# Editing an antibody Fv against NAD kinase

Target, NAD kinase from Syntrophomonas wolfei subsp. wolfei: MKIILVNNRFKENTEKKAQEIAGQLSALNVEVIIDNGLDEPYAGTVDFIMVLGGDGTMLRAARRYGQRAIPVLGVNMGTVGFLSNIEINELAEYLPLILREEYSLEARMMLEVAVFQQQSLLTRVFCLNELLLRSNSPRMLSFALEISGQKLEPYRGDGLIVSTTTGSTAYSLSAGGPIADPQLDAFIVTPVASHIINKRPLVVSPEREISLHLLEEREAIIGIDGQIKMDFGAENRVLIKRAPHPLLMVNLKAKPFFTSIDRSLQRQ

Starting Fv, numbered sequentially along each chain: VH: QVQLQQWGAGLLKPSETLSLTCAVYGGSFSGYYWSWIRQPPGKGLEWIGEIYHYGSTNYNPSLKSRVTISVETSKNQFSLKLSSVTAADTAVYYCAREGFLEWSPYGMDVWGRGTLVTVSS VL: DIEMTQSPDSLAVSLGERATINCRSSQSVLYSSNNKNYLAWYQQNPGQPPKLLIYWASTRESGVPDRFSGSGSGTDFTLTISSLQAEDVAVYYCQQYYSTPRTFGQGTKVEIK

A model of the two together, with the target as the first chain:
Amino acid sequence: MKIILVNNRFKENTEKKAQEIAGQLSALNVEVIIDNGLDEPYAGTVDFIMVLGGDGTMLRAARRYGQRAIPVLGVNMGTVGFLSNIEINELAEYLPLILREEYSLEARMMLEVAVFQQQSLLTRVFCLNELLLRSNSPRMLSFALEISGQKLEPYRGDGLIVSTTTGSTAYSLSAGGPIADPQLDAFIVTPVASHIINKRPLVVSPEREISLHLLEEREAIIGIDGQIKMDFGAENRVLIKRAPHPLLMVNLKAKPFFTSIDRSLQRQ
Amino acid sequence: QVQLQQWGAGLLKPSETLSLTCAVYGGSFSGYYWSWIRQPPGKGLEWIGEIYHYGSTNYNPSLKSRVTISVETSKNQFSLKLSSVTAADTAVYYCAREGFLEWSPYGMDVWGRGTLVTVSS
Amino acid sequence: DIEMTQSPDSLAVSLGERATINCRSSQSVLYSSNNKNYLAWYQQNPGQPPKLLIYWASTRESGVPDRFSGSGSGTDFTLTISSLQAEDVAVYYCQQYYSTPRTFGQGTKVEIK
């Protein structure tokens, strides 16, 4: 059995614990690859991904490995969030179940974000929470939103969020979007400080394609999961679709979403 | 082992329509841009246009009014039509695949053998 | 359109010596967000289609000999053949794939001196 152990050595002080866990797994004849964020993602075949840390570390793991259809377990290291399943002090208890593959999987929709220079594809990026379009200056943006080729009235304001249901409790919520059940597949489109009074948040079928481009020359940024920034200008366009594969989250311990909403949001 | 085979008429009269077809073997048709490029004898390369496997196209503006690229996905084929040809359209025509790695394009990694199309004067 | 200009137009080099080809784009082909230059180099032997040598300015395609290397960023790029072999006699093209239309340099003919 081969496992990737994901941590962030600059956040949550997880490096020492990752080495301890890798040692424990090696003693059980498990091959361990450590991904601390410094190197390229491991390219070889693996059976399981264990994320040590908070929601931010899970977001990076999802972007790196989510399209590979590998089970991903979130292990909380002290800060309660939405994406961890077990606590670090419970790992020894659940480890036999992990090794025997005695767990369920919960699918979480991801976004595929394709960035274009005019008509030329530059790159695709995947995200678990959201894409943010925002101004890179004090001036507001004027931009076009299209949903499956249907052009909406132009937007004017600070920007726009396109989130998954998992991302509904992140920046989308702060911008006035609804909390959504993460078991639903949908896009949530939330304006940021819109100057157009009829622009309300939209909940959109996951089968739609969402396109964004600027209507005036302005310097803007595309943010991915609050962790990646990409320059975005008048000659760029972004196309957003449901990613081909969901993130497969391991469920070892029941974590009731609705009864824990207030507690989880306070730690963000 | 992706391979491209191309065919079509090699001799045309002025005002006729150039028509070439390219078939894809040994690899996926889906997920790639498929291109046509031409090279007049003894001269450089000119990109004509491309098509995505779902039918979205991009054309060189210099040729756009005369060019149609189309796809037949069930046969893993794409084709070029260039209308109203003149002697200036005499060239070797190539089909090619735009390579894709690390979620980004990386240039044209597979090429057809080329088809010489001569337009009589 | 991004115009690609190569220099020299032709180059004669003794076997085993270094050949250097320059390429300049009229606009940057660097996407700063991923730090990739959307530039490729092709080799074309007489009577054959172009063959991809280098992509993203400096990465060798699989099966390309180590004597071929690419360098540069933004608008200025170089293809180097460190020790010219007889089979390297060809025309070399740079090409940008940052935007549409895709554009090629005019080509550089490399010959044995």
């Amino acid at each position: 059995m081969k496992i990737i152990l994901v941590n962030n050595r600059f956040k949550e002080n997880t490096e020492k614990k990752a080495q301890e866990i890798a040692g424990q797994l090696s003693a059980l004849n498990v091959e361990v690859i450590i991904d601390n964020g410094l190197d390229e993602p491991y390219a070889g075949t693996v059976d399981f991904i264990m994320v040590l840390g908070g929601d931010g570390t899970m977001l990076r793991a999802a972007r790196r490995y989510g399209q590979r259809a590998i089970p991903v377990l979130g292990v909380n290291m002290g800060t309660v969030g939405f994406l961890s399943n077990i606590e670090i002090n419970e790992l020894a208890e659940y480890l036999p179940l992990i090794l025997r593959e005695e767990y369920s999987l919960e699918a979480r929709m991801m976004l595929e974000v394709a960035v274009f220079q005019q008509q030329s594809l530059l790159t695709r990026v995947f995200c678990l929470n959201e894409l943010l379009l925002r101004s890179n200056s004090p001036r507001m943006l004027s931009f076009a939103l299209e949903i499956s080729g249907q052009k909406l009235e132009p937007y004017r304001g600070d920007g726009l969020i396109v989130s998954t249901t998992t991302g509904s409790t992140a920046y989308s919520l702060s911008a006035g979007g609804p909390i959504a059940d993460p078991q639903l597949d949908a896009f949530i489109v939330t304006p940021v400080a819109s100057h157009i009074i009829n622009k309300r948040p939209l909940v959109v079928s996951p089968e739609r394609e969402i396109s964004l481009h600027l209507l005036e020359e302005r310097e803007a940024i595309i943010g991915i999961d609050g962790q990646i920034k990409m320059d975005f200008g008048a000659e760029n366009r972004v196309l957003i679709k449901r990613a081909p594969h969901p993130l497969l989250m391991v469920n070892l311990k029941a974590k009731p979403f609705f009864t824990s909403i207030d507690r989880s949001l306070q730690r963000q | 082992q992706v391979q491209l085979q191309q065919w079509g008429a090699g001799l045309l009269k002025p005002s006729e329509t150039l028509s070439l077809t390219c078939a894809v073997y040994g690899g996926s048709f889906s997920g790639y841009y498929w291109s046509w490029i031409r090279q007049p004898p003894g001269k450089g390369l000119e990109w004509i246009g491309e098509i995505y496997h779902y039918g979205s196209t991009n054309y060189n503006p210099s040729l756009k009014s005369r060019v149609t690229i189309s796809v037949e996905t069930s046969k893993n084929q794409f084709s070029l039509k260039l209308s109203s040809v003149t002697a200036a359209d005499t060239a070797v025509y190539y089909c090619a695949r735009e390579g894709f790695l690390e979620w980004s394009p990386y240039g044209m990694d597979v090429w057809g053998r080329g088809t010489l199309v001569t337009v009589s004067s | 359109d991004i115009e690609m200009t190569q220099s020299p137009d032709s180059l004669a080099v003794s076997l085993g010596e270094r050949a250097t080809i320059n390429c300049r784009s009229s606009q940057s082909v660097l996407y700063s967000s991923n730090n990739k230059n959307y530039l490729a180099w092709y080799q074309q032997n007489p009577g054959q289609p172009p063959k991809l040598l280098i992509y993203w300015a400096s990465t060798r395609e699989s099966g390309v000999p180590d004597r071929f290397s690419g360098s540069g960023s933004g608008t200025d790029f170089t293809l180097t053949i460190s020790s010219l072999q007889a089979e390297d006699v060809a025309v070399y093209y740079c090409q940008q794939y940052y935007s549409t239309p895709r554009t090629f340099g005019q080509g550089t003919k490399v010959e044995i001196k």

Binding was never measured, and every structure and outcome described here is a computational prediction.

## The heavy-chain loops and target E40

Round 1 combined heavy Y54S in CDR-H2 with heavy E102Y in CDR-H3, and predicted affinity rose. Heavy position 54 had no stable contact before or after. Heavy Y102, unlike the glutamate, lay against target loop residues E40 and P41, while heavy W103 gained packing with target P41 and R64. Removing a negative charge near target E40 may have helped. Both edits entered the running best.

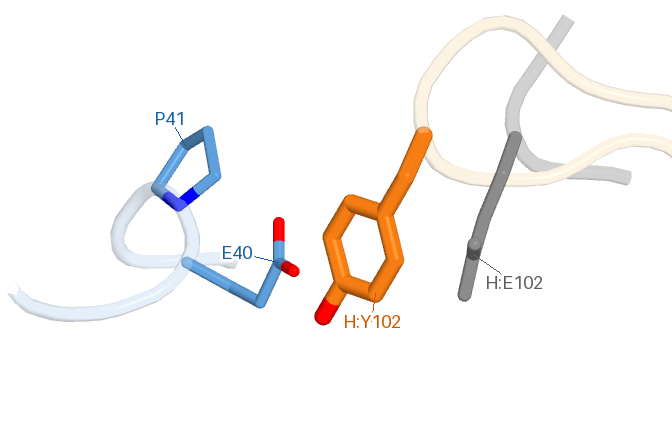
Heavy E102Y beside target E40 and P41, with the old side chain gray, the new one orange and target residues blue. These views use one predicted model apiece and draw its polar contacts as dashes; the text follows the consensus of the predictions, so the two can differ.

In round 2, heavy Y33F in CDR-H1 and the reversal heavy Y102E were predicted to weaken binding. Heavy F33 only grazed target L121, against which the tyrosine had rested, and the packing gained in round 1 disappeared. Either loss could have contributed.

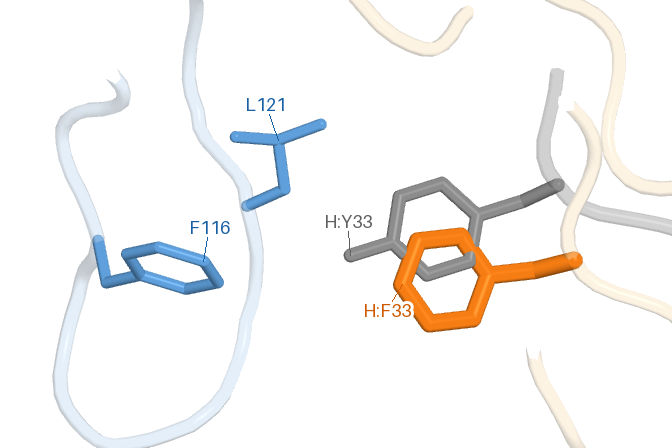
Heavy Y33F with target F116 and L121.

Round 3 paired heavy Y102E with heavy P105V, also in CDR-H3, and predicted affinity fell sharply. The complex could not be modelled reliably, so the new contacts were unknown. The proline had only brushed target L121 and L122, but its ring may have helped shape the loop.

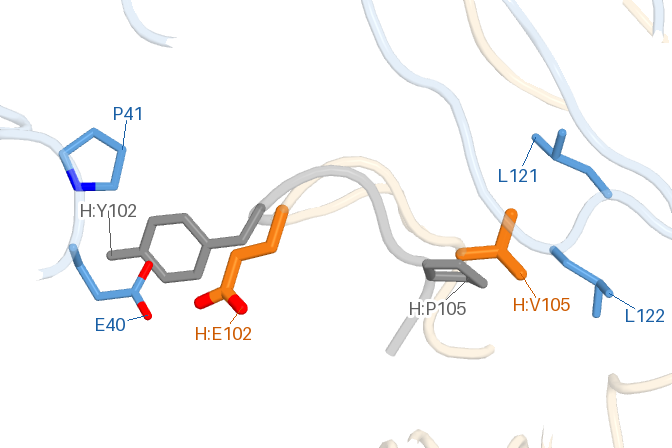
Heavy Y102E and P105V with target E40, P41, L121 and L122.

Heavy Y102T, alone in round 4, was disfavored by the calculation. Threonine hardly reached target E40, and heavy W103 lost its packing with target P41 and R64. Since threonine is neutral, this suggested that reach mattered here as well as charge.

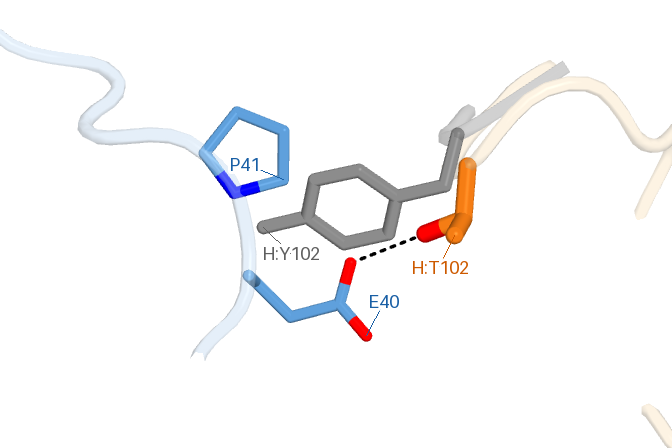
Heavy Y102T with target E40 and P41.

In round 5, heavy S54R with heavy Y102E was predicted to be severely damaging. No dependable binding geometry emerged, so contacts could not explain the size of the drop. The round 1 design remained the running best.

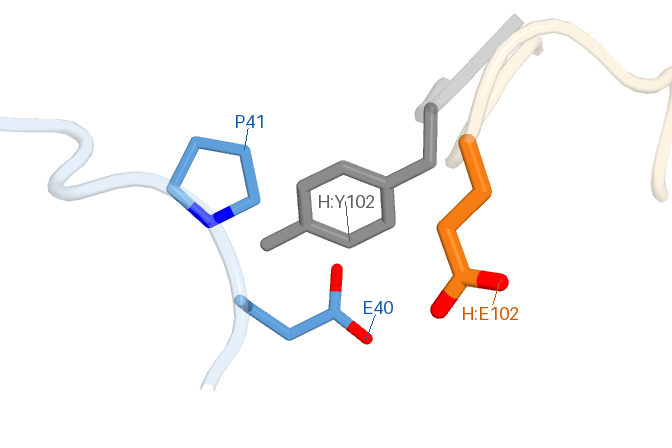
Heavy Y102E with target E40 and P41.

## CDR-H2, CDR-H3 and CDR-L1 around target T123 and R124

Round 6 introduced heavy Y52W, S54E and Y102H, light N34F in CDR-L1 and light S99T in CDR-L3. The set was predicted to strengthen binding and became the running best. Where light N34 had merely skimmed target L122, phenylalanine covered target T123, I228 and M230, a largely nonpolar patch suited to a ring. Heavy E54 formed a salt bridge with target K241, and heavy W52 replaced a hydrogen bond to target R124 with packing. Heavy H102 still lay against target E40, and light position 99 stayed in marginal contact with target S120. The covered patch and the salt bridge were plausible contributors, though neither was isolated.

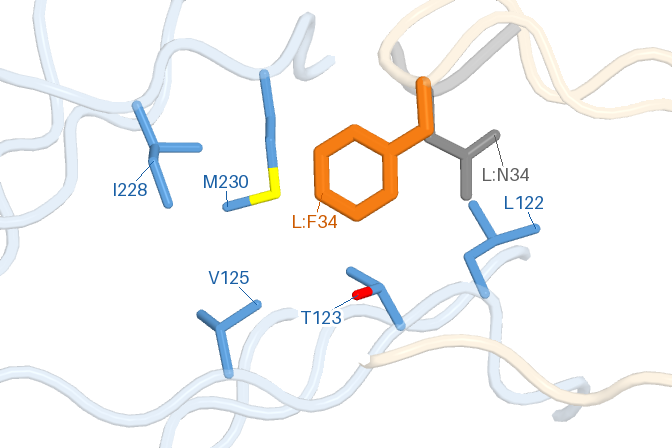
Light N34F with target L122, T123, V125, I228 and M230.

With heavy H102Q and S104T in round 7, predicted affinity fell. The glutamine added a hydrogen bond to target E40, and heavy T104 made glancing contact with target L122 and T123, where serine had no stable partner. However, heavy W103 no longer packed against target R63, nor light Y98 against target Q117.

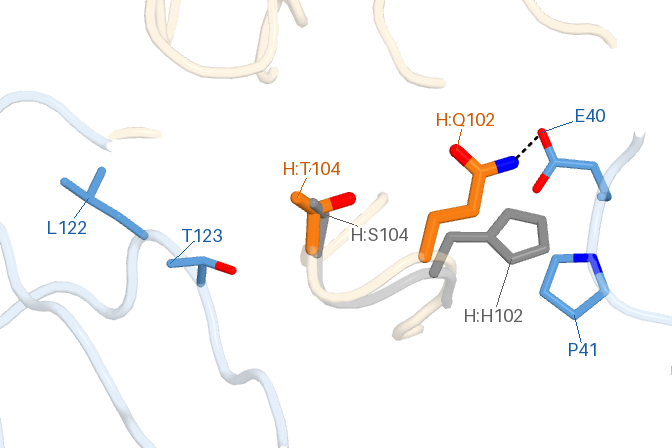
Heavy H102Q and S104T with target E40, P41, L122 and T123.

The CDR-H2 edits of round 8, heavy W52Y and S56D, left predicted affinity about the same and were not kept. Tyrosine both packed against target R124 and hydrogen-bonded to it, while the heavy G31 backbone lost its bond to that arginine. Heavy position 56 had no lasting contact in either form.

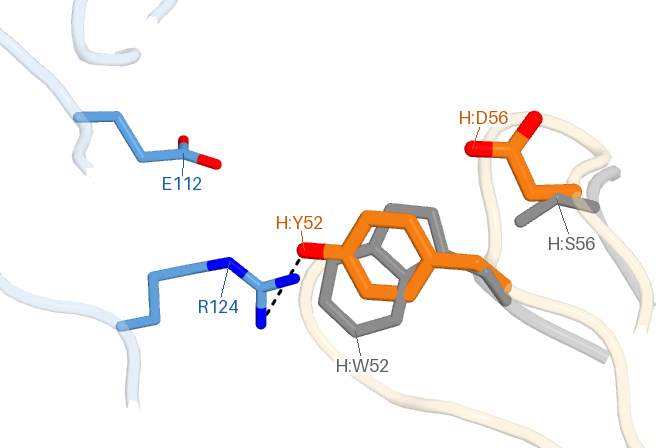
Heavy W52Y and S56D with target E112 and R124.

Round 9 tested heavy S104T alone, and the variant was expected to be a weaker binder. Threonine again only brushed target L122 and T123. Hydrogen bonds from heavy G31 to target R124 and from heavy N58 to target Q119 were lost, although others formed, and heavy E54 came near the like-charged target E112. The added methyl group may have shifted the fit in this background, and the edit could account for the drop in round 7.

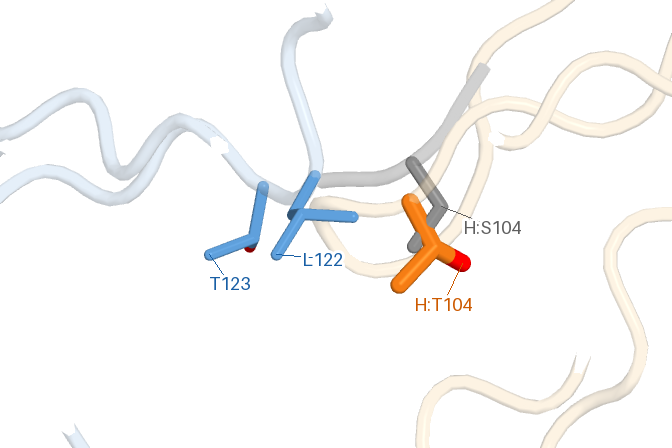
Heavy S104T with target L122 and T123.

In round 10, heavy S104T with light S32K and F34Y, both in CDR-L1, was disfavored by the calculation. Light Y34 hydrogen-bonded to target T123 but gave up target I228. Light K32 lost the serine's faint contact with target D231, and heavy T104 found no stable partner. Heavy G31 and F100 also lost interactions with target R124.

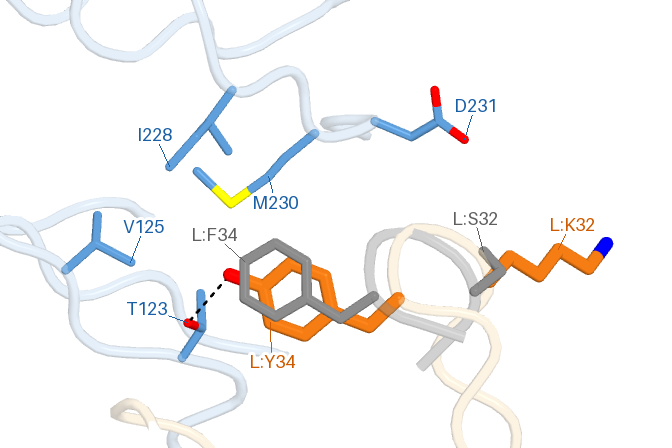
Light F34Y and S32K with target T123, V125, I228, M230 and D231.

Round 11 combined heavy W52Y, heavy S104T and light F34Y, which were predicted to be tolerated without gain. The new hydroxyl groups allowed heavy Y52 to bond with target R124 and light Y34 with target T123, perhaps offsetting lost packing against target I228. Heavy T104 scarcely met target L122. The round 6 design remained the running best.

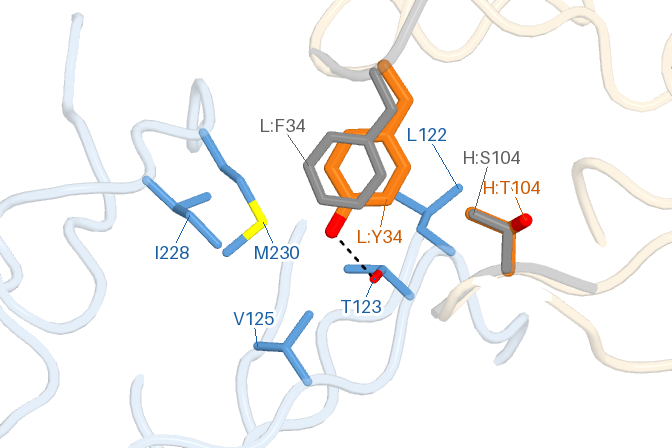
Light F34Y and heavy S104T with target L122, T123, V125, I228 and M230.

With heavy W52Y and light S32R in round 12, predicted affinity rose slightly, and both were kept. Heavy Y52 added a hydrogen bond to the packing against target R124, and heavy H102 gained one to target E40. Light R32 formed no persistent contact, even with target D231, so the contacts offered no role for it.

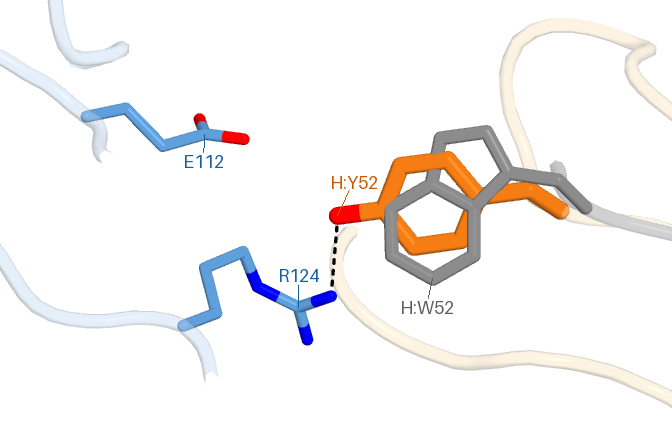
Heavy W52Y with target E112 and R124.

## The CDR3 loops and their neighbors along the target strand

Round 13 made heavy F100Q and W103V in CDR-H3 and light R102L in CDR-L3, giving a design expected to be a far weaker binder. Heavy Q100 hydrogen-bonded to target R124 but lacked the phenylalanine's packing against target L121 and R124. Heavy V103 kept the backbone bonds to target T123 and R124, yet no longer reached target I228. Light L102 could not replace the arginine's hydrogen bond to target S120. The loss of aromatic bulk, of that bond or of both may have been responsible.

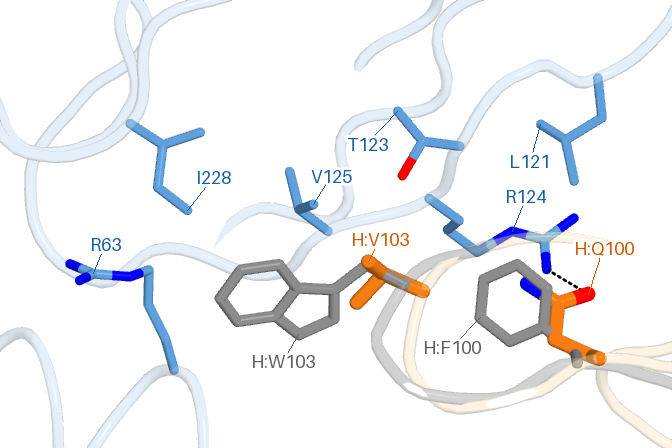
Heavy W103V and F100Q with target R63, L121, T123, R124, V125 and I228.

In round 14, heavy F100L, L101K and S104T with light F34Y were predicted to be slightly advantageous and were carried forward. Heavy T104 and light Y34 now both hydrogen-bonded to target T123. Heavy L100 retained little of the phenylalanine's contact with target L121 and R124, but heavy P105 settled against the former, and heavy W103 moved from target V125 and I228 to target R124 and F126. Heavy position 101 remained without a stable partner. The effect of heavy T104 may therefore have depended on its neighbors.

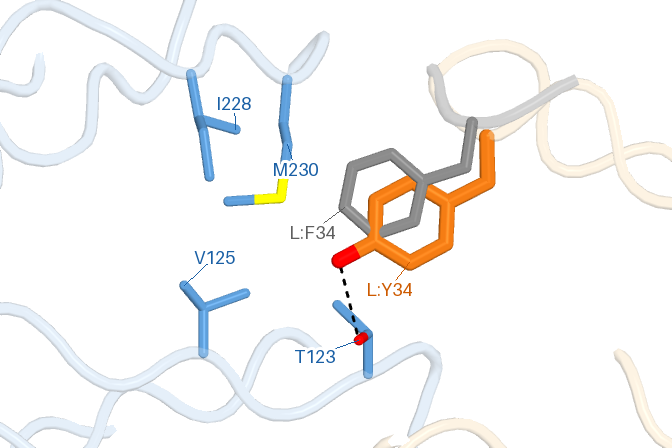
Light F34Y with target T123, V125, I228 and M230.

Round 15 brought heavy E50Q and H102Q with light T100L, a set predicted to strengthen binding slightly, and all were retained. In CDR-L3, leucine extended the threonine's packing against target S120 to include target Q119, although heavy N58 lost its bond to that residue's backbone. Heavy Q102 met target E40 through a hydrogen bond in place of packing. Heavy position 50, in CDR-H2, had no lasting contact before or after.

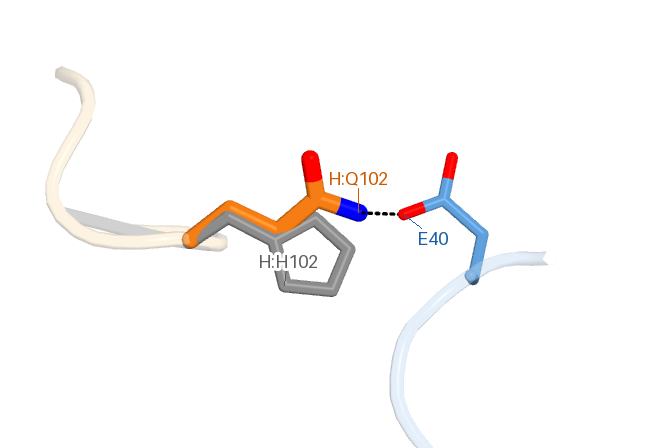
Heavy H102Q with target E40.

Heavy S56D, alone in round 16, left predicted affinity essentially unchanged and was not adopted. As in round 8, neither serine nor aspartate engaged the target consistently.

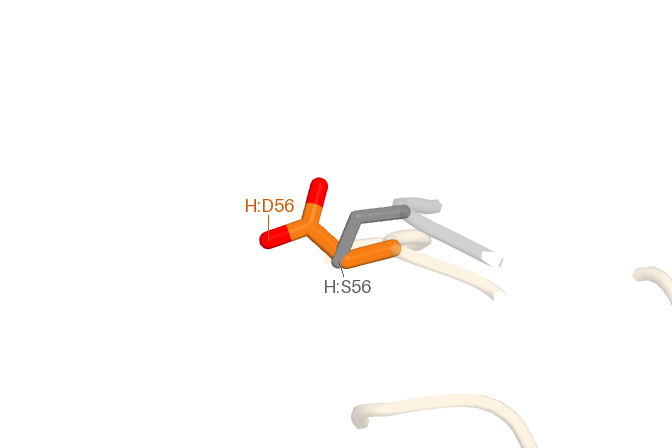
Heavy S56D, with no target residue near enough to be drawn.

## The interface as a whole

The best design overall came from round 15. It had a confidently modelled interface and was expected to be a far stronger binder than the starting Fv. It carried heavy E50Q, Y54E, F100L, L101K, E102Q and S104T, and light S32R, N34Y, S99T and T100L.

Final Fv: VH: QVQLQQWGAGLLKPSETLSLTCAVYGGSFSGYYWSWIRQPPGKGLEWIGQIYHEGSTNYNPSLKSRVTISVETSKNQFSLKLSSVTAADTAVYYCAREGLKQWTPYGMDVWGRGTLVTVSS VL: DIEMTQSPDSLAVSLGERATINCRSSQSVLYRSYNKNYLAWYQQNPGQPPKLLIYWASTRESGVPDRFSGSGSGTDFTLTISSLQAEDVAVYYCQQYYTLPRTFGQGTKVEIK

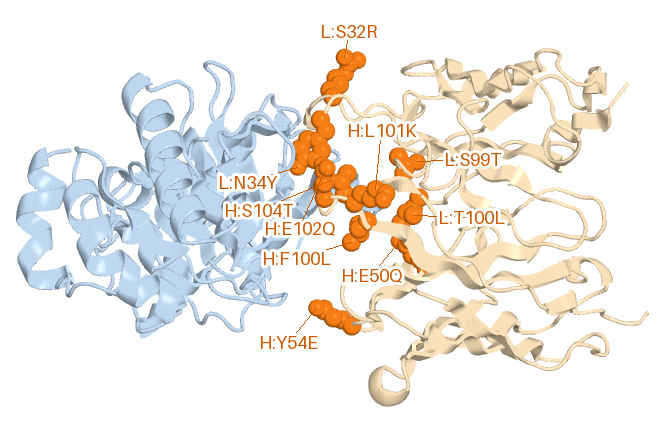
The final complex, with the target pale blue, the binder pale orange and side chains that differ from the start as orange spheres.

The predictions favored a binder that gripped the target strand from S120 to F126. Heavy W103 paired its backbone with target R124 and laid a large ring against the strand, while light R102 hydrogen-bonded to target S120. Heavy Y33 and P105 covered target L121, and light Y31, Y38 and Y98 surrounded target L122. Heavy position 52 accepted either tyrosine or tryptophan against target R124.

Around this core, the favored designs had an aromatic residue at light 34 against target T123 and M230, glutamate at heavy 54 near target K241, and leucine at light 100 beside target Q119. At heavy 102 they had tyrosine, histidine or glutamine, each able to reach target E40 without a negative charge. Most of these preferences were inferred from combined edits.

The predictions argued against glutamate or threonine at heavy 102, and against heavy T104 where it made no bond to target T123. The combinations most strongly disfavored were heavy E102 with either heavy V105 or heavy R54, and the joint loss of the rings at heavy 100 and 103 and the arginine at light 102.